Student: The target is a phosphate ABC transporter substrate-binding protein from Verrucomicrobiota.

Target sequence: MKKFFLHVALIALASGLCTSLHAEPVLAAHPGLKEKNLDADDMKAVLLGKRVTLGDTRVIIIIAKTGDAQEAFLKDHVGMTTSQFQTHWRRLFMTGGGSAPKVVETEADACKLAAETPGAITVADSAAVTNGLISLGK

Starting binder: MSLDEQERLRRMMRRARREFRRILFSGDERRLRDFLRRFGLTDRQFENFRRHYRELRRGGFSEQDFNNLWNLFELHFRDQLRRLL

The two are predicted to dock like this:
């Protein structure tokens, strides 16, 4: 009885931990952006600056200096750390290959700026998207 | 890097941030070019920066605009200044 209860508790703890660690990172956008449902290749192209528009709207990338959702999303989708991603966008901007990114302190700041900026795209925790942003994909 | 070098780098970064801020709010593009050249930007790279900067000034250059530009370049400036230690 005790040993069986301990095994169930361990499974429940692991499930809870996965749920806690799986704050679902998503690619979020200003709600005026009409295009939705980007696949992985489209999201990667937008994030790397290979695709600079969505529909008729010019994309503005907003990068947080720190944040777990952003770090996880960038690792999974483009194979970069946040620092590498900032460096990529600075270099792209300096060569004339893309719009200047906006770099802010936190993911919360990035979400706030994205909600105020037509054409903005940023990585956010899905829980942060419900009031003033739309999801483009995960 | 030693603690003394870390402290010196921090002072150099604070000075660079103040100078960058002052220049950006002044609108003085010659000083801006000279500043960015000290940090290793080519003339072509400066031309691309200047185009964006002029757009920001037309919209009314703000503290948020400065913070965004500082955050974009901070690591590059730090790397350049670290080489002087």
């Amino acid at each position: 009885m005790k040993k069986f209860f301990l095994h169930v508790a361990l499974i429940a703890l692991a499930s809870g931990l996965c749920t806690s660690l799986h704050a679902e990172p998503v690619l979020a956008a200003h709600p005026g952006l009409k295009e939705k449902n980007l696949d992985a290749d489209d999201m990667k192209a937008v994030l790397l600056g290979k695709r600079v528009t969505l529909g008729d709207t010019r994309v503005i990338i907003i990068i947080a200096k720190t944040g777990d959702a952003q770090e996880a999303f960038l690792k999974d989708h483009v194979g970069m750390t946040t620092s590498q991603f900032q460096t990529h966008w600075r270099r792209l901007f300096m060569t004339g290959g893309g719009s200047a990114p906006k770099v802010v302190e936190t993911e919360a700041d990035a979400c706030k700026l994205a909600a105020e900026t037509p054409g903005a795209i940023t990585v956010a925790d899905s829980a942060a998207v419900t009031n003033g942003l739309i999801s483009l994909g995960k | 890097m030693s603690l003394d070098e870390q402290e010196r780098l921090r002072r150099m970064m604070r000075r660079a941030r103040r100078e960058f801020r002052r220049i950006l709010f002044s609108g003085d593009e010659r000083r801006l070019r000279d500043f960015l050249r000290r940090f290793g930007l080519t003339d072509r790279q400066f031309e691309n920066f200047r185009r964006h900067y002029r757009e920001l000034r037309r919209g009314g250059f703000s503290e948020q605009d400065f913070n965004n530009l500082w955050n974009l370049f901070e690591l590059h400036f730090r790397d350049q200044l670290r080489r002087l230690l």

Tutor: Every structure and binding outcome here is a computed prediction rather than a measurement.

Student: The binder's N71 lies against target K65 and V103 and hydrogen-bonds to the V103 backbone. Would N71→S lose grip on the target?

Tutor: Yes, its predicted grip loosens, so the starting design remains our template, the best so far. No reliable pose emerges. Serine may be too short to reach that backbone.

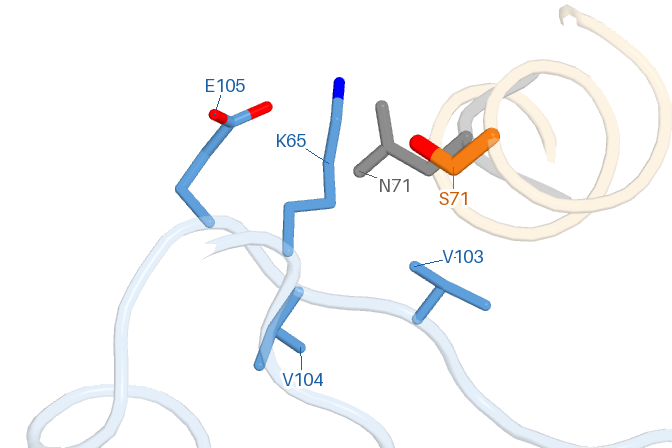
N71→S near target K65, V103, V104 and E105, with the old side chain gray, the new one orange and target residues blue. These views use one predicted model apiece and draw its polar contacts as dashes; the text counts only contacts that most of the models share.

Student: Binder N68 rests on target K102. Which binds more strongly, N68→G or the template?

Tutor: The template is predicted to. The variant's placement is uncertain, but glycine has no side chain to offer K102 and may destabilize the binder's fourth helix.

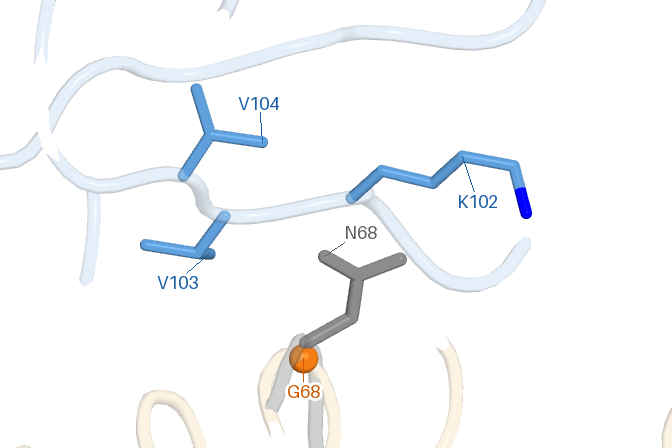
N68→G laid onto the template's pose, beside target K102, V103 and V104.

Student: Q45, in the binder's third helix, touches target M94. Is Q45→E neutral for binding?

Tutor: No, it is predicted to help, and it joins the template. Glutamate still touches M94, so contacts don't explain the gain. Negative charge may suit a site bearing lysines and an arginine.

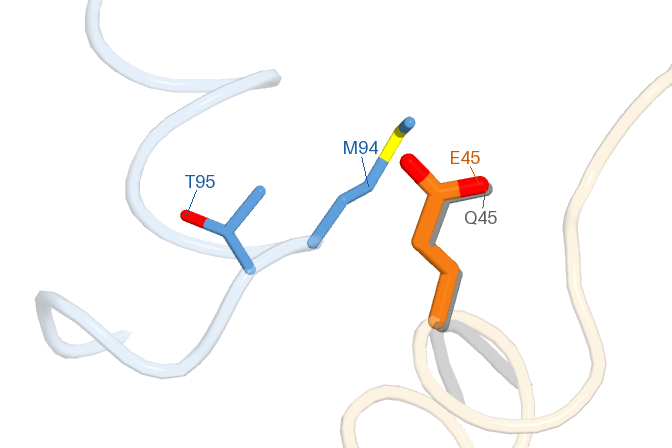
Q45→E beside target M94 and T95.

Student: Binder N48 touches target M94 and hydrogen-bonds to its backbone, while binder E74 forms a salt bridge with target K65. Would N48→H + E74→W tighten or loosen the grip?

Tutor: Loosen it greatly, by prediction. Histidine lies against target M94, T95 and G96 without the hydrogen bond, and tryptophan only grazes target Q86. Either lost polar link could be responsible.

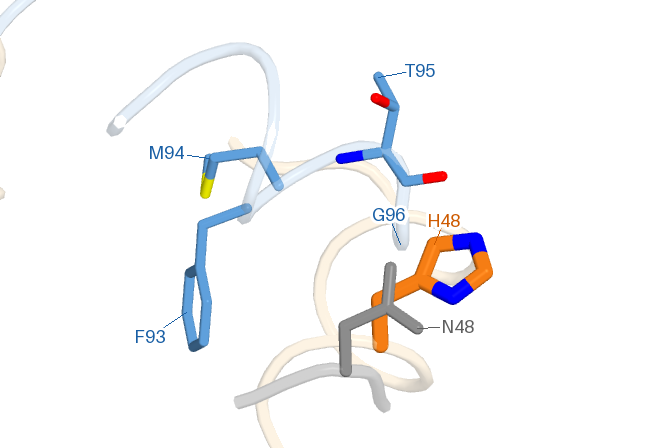
N48→H beside target F93, M94, T95 and G96.

Student: Binder E45 touches target M94, and binder Q64 brushes target L113. Would E45→Y + Q64→W lose grip?

Tutor: Yes, the modelled grip loosens. Tyrosine keeps the M94 contact, tryptophan settles on L113, and binder N68 gains hydrogen bonds to the target backbone at P101 and V103. However, binder F49 leaves target F93. That loss, or the missing negative charge, may outweigh the additions.

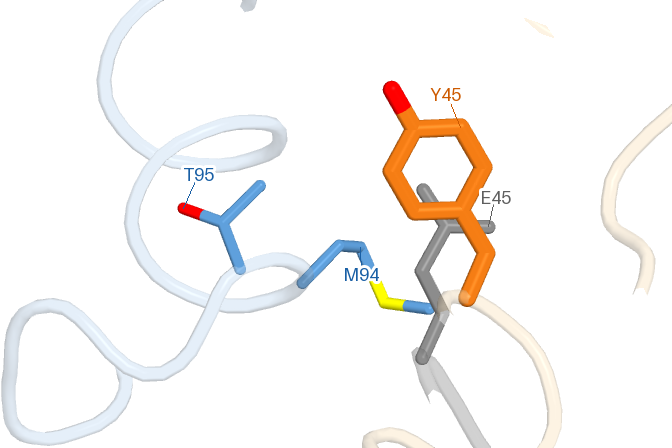
E45→Y beside target M94 and T95.

Student: Binder L72 nestles among target R90, F93, P101 and V103, next to binder N71 and its backbone bond. How does N71→E + L72→S rank against the template?

Tutor: The template is expected to bind far more strongly. The variant has no dependable pose. Serine probably underfills the leucine's niche, and glutamate cannot donate asparagine's hydrogen bond, but this round doesn't separate them.

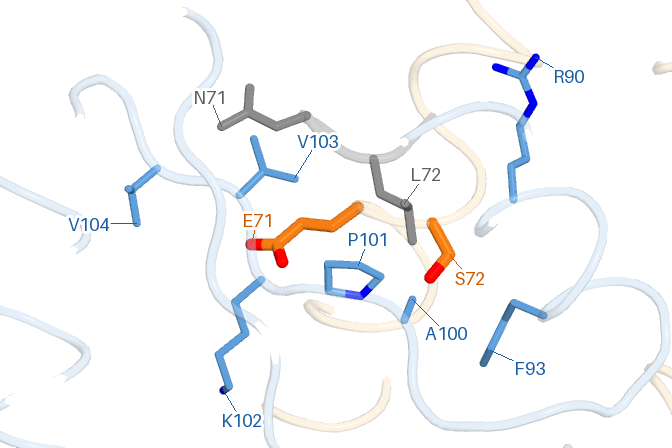
N71→E + L72→S near target R90, F93, P101 and V103.

Student: Binder E74 pairs with target K65. Is E74→R a neutral mutation?

Tutor: No, it is predicted to be very harmful. The binder's position is unresolved, but the charge reversal likely turns attraction to K65 into repulsion.

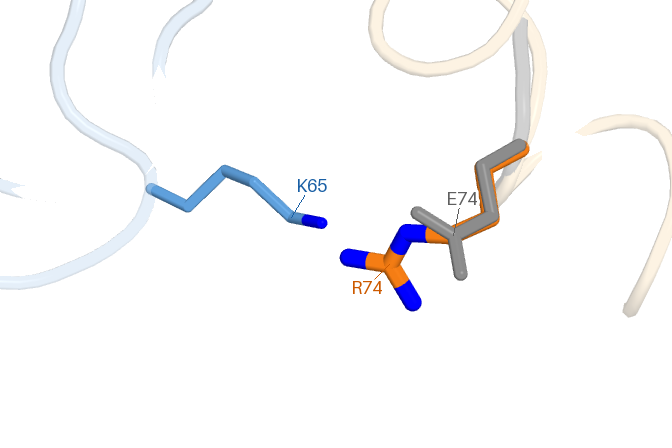
E74→R beside target K65.

Student: Binder N71 bonds to the target's V103 backbone, and binder L72 fills the niche among target R90, F93, P101 and V103. Would N71→W + L72→F tighten or loosen the grip?

Tutor: Loosen it severely, as modelled. Phenylalanine keeps leucine's partners. Tryptophan lies against target Q86, R90 and V103, and its backbone bonds to R90. It gives up the V103 bond, though binder N68 gains one. Binder F73 also leaves target R90, and binder E74 loses its salt bridge to target K65, so the added bulk may push these neighbors out of place.

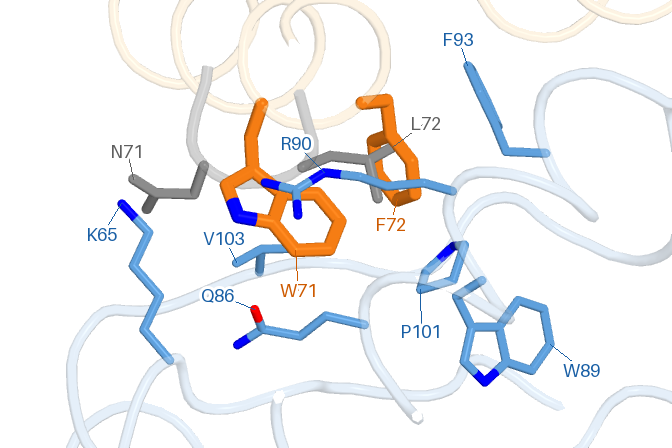
N71→W + L72→F near target K65, Q86, R90, F93, P101 and V103.

Student: In the template, binder E74 still forms its salt bridge with target K65. Would E74→L lose grip?

Tutor: Yes, the predicted grip loosens sharply, and there is no trustworthy pose. Since leucine brings no repelling charge, losing the salt bridge itself seems costly.

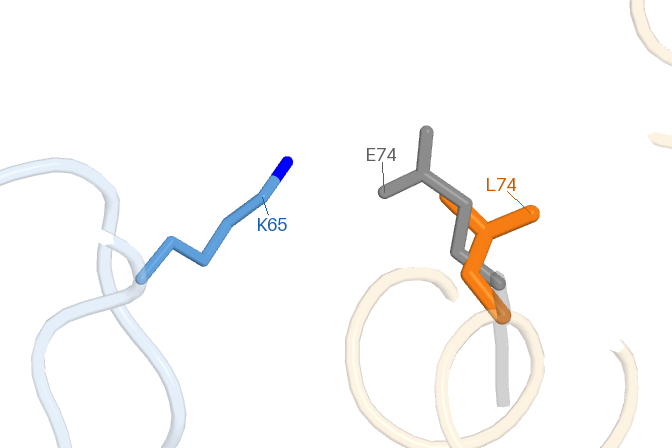
E74→L laid onto the template's pose, beside target K65.

Student: Binder F73 sits against target R90, F93 and M94. Which binds more strongly, F73→W or the template?

Tutor: The template, by a wide predicted margin. Tryptophan keeps R90 and M94 but loses F93. Binder L41 also leaves target M94, and binder F49 leaves target F93, suggesting that the larger ring disturbs neighboring packing.

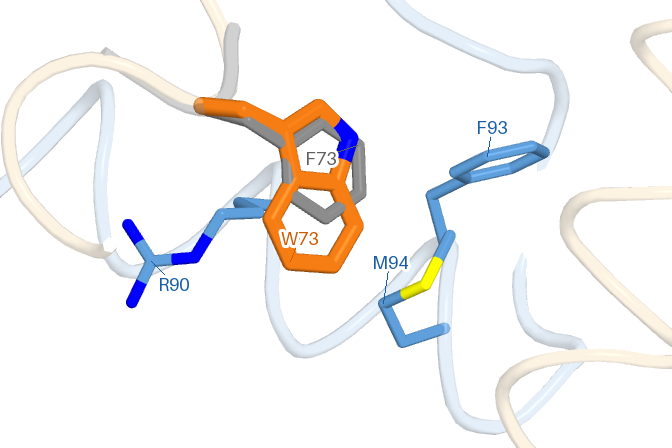
F73→W beside target R90, F93 and M94.

Student: Binder L72 contacts target R90, F93, P101 and V103. Is L72→Q neutral?

Tutor: No, computed binding is much weaker. No convincing pose appears for the variant. Glutamine is close to leucine in size, so its polarity is the likely problem in this largely hydrophobic niche.

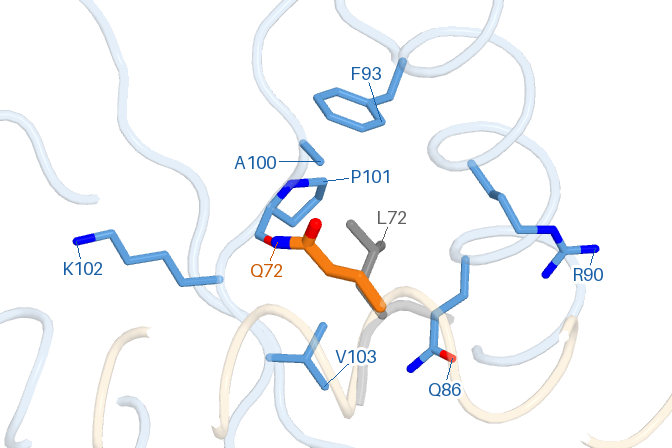
L72→Q near target R90, F93, P101 and V103.

Student: R10, in the binder's first helix, has no lasting contact with the target. Would R10→D tighten or loosen the grip?

Tutor: Tighten it greatly in the prediction, and this becomes the template. Aspartate makes no lasting contact either, while binder N68 loses target K102 and binder F73 loses target F93. Contacts don't account for the gain; a less positive overall charge or an effect on the binder's fold might.

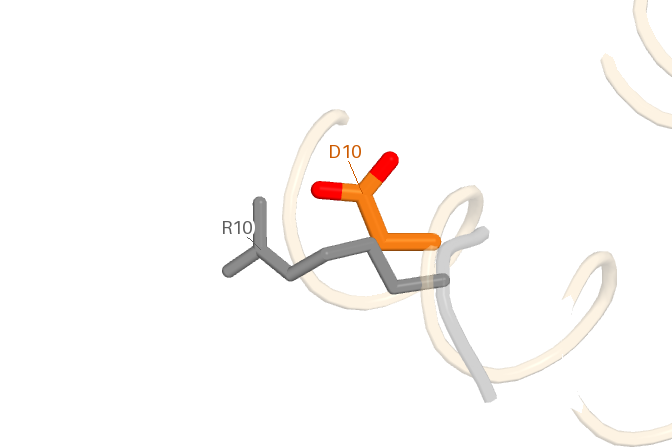
R10→D, with no target residue close enough to draw.

Student: Binder H52 leans on target F93 and A100. Would H52→M lose grip?

Tutor: Yes, the modelled grip loosens a great deal. Methionine retains F93 but loses A100. A flat ring may span the two better than a flexible chain does.

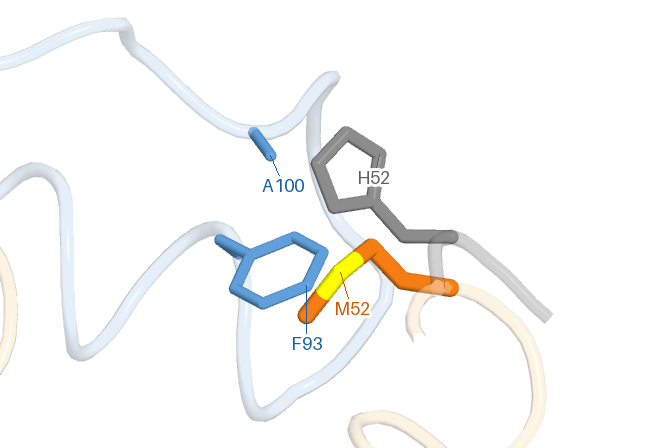
H52→M beside target F93 and A100.

Student: L41, in a binder loop, touches target M94, and binder F73 now touches target R90 and M94. How does L41→V + F73→H rank against the template?

Tutor: The variant is predicted to bind far more strongly, and both mutations enter the template. Those contacts persist, binder H73 and H76 each gain a hydrogen bond to target R90, and binder N68 regains target K102. Polar partners for the arginine plausibly help, though neither mutation can take the credit alone.

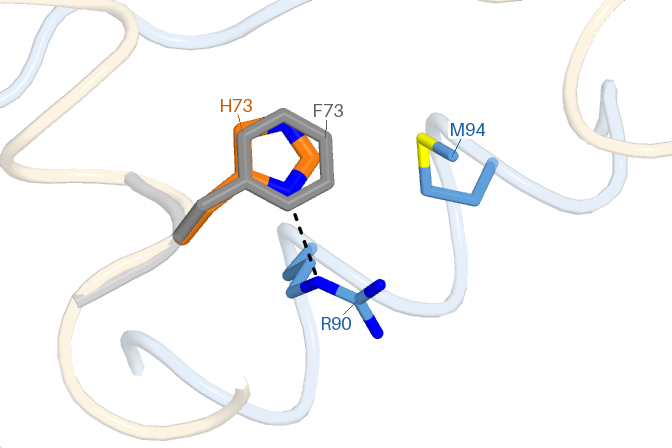
F73→H beside target R90 and M94.

Student: Binder F46 and F61 make no consistent target contact. Is F46→W + F61→L neutral for binding?

Tutor: Yes, predicted binding is about the same, so the template stays. Neither new residue engages the target steadily, which may be why little changes.

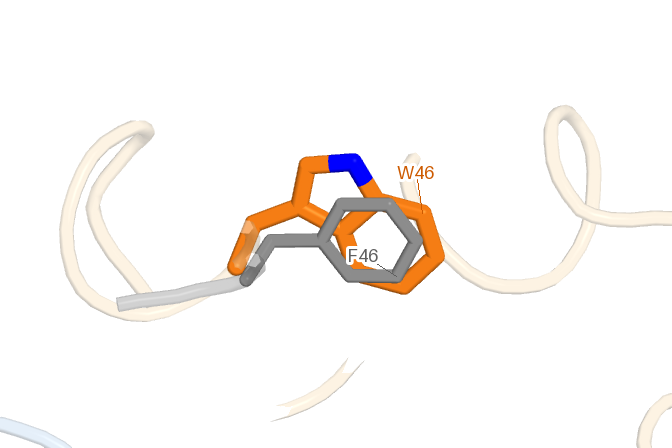
F46→W, with no target residue close enough to draw.

Student: Binder N71 still touches target K65 and bonds to the target's V103 backbone. Would N71→D tighten or loosen the grip?

Tutor: It is expected to loosen it. Aspartate gains a salt bridge to K65 but loses the backbone bond and sits near the target's negative E105. Binder F49 and N68 also lose target F93 and K102, respectively. The amide's hydrogen bond seems worth more here than a charge.

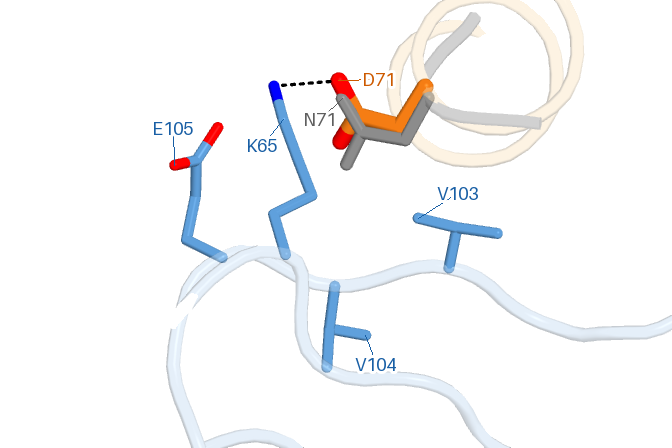
N71→D near target K65, V103, V104 and E105.

Student: Which design ranks best overall?

Tutor: The one carrying R10→D + L41→V + Q45→E + F73→H. Its interface is confidently modelled, and its predicted binding is far better than the starting design's.

Final binder: MSLDEQERLDRMMRRARREFRRILFSGDERRLRDFLRRFGVTDREFENFRRHYRELRRGGFSEQDFNNLWNLHELHFRDQLRRLL

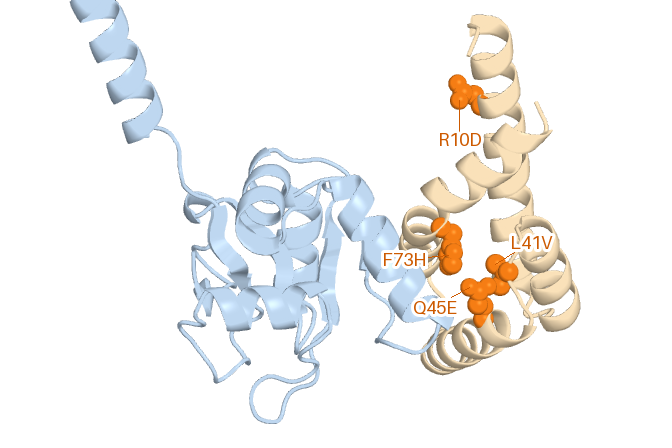
The final complex, with the target pale blue, the binder pale orange and side chains that differ from the start as orange spheres.

Student: What does this target want from a binder?

Tutor: The predictions favor a hydrophobic center edged with specific polar links. Binder L72 fills the niche among target R90, F93, P101 and V103. Binder F49 covers target F93 and M94, with binder V41 and E45 also meeting M94, and the ring of binder H52 spans target F93 and A100.

Around that center, they favor asparagines at binder positions 48 and 71 to bond to the target backbone, glutamate at 74 for target K65, and histidines at 73 and 76 for target R90. Acidic residues at binder positions 10 and 45 are preferred too, for less clear reasons. The predictions argue against a polar residue at 72, tryptophan at 73, methionine at 52, glycine at 68, and giving up the amide at 71 or the negative charge at 74.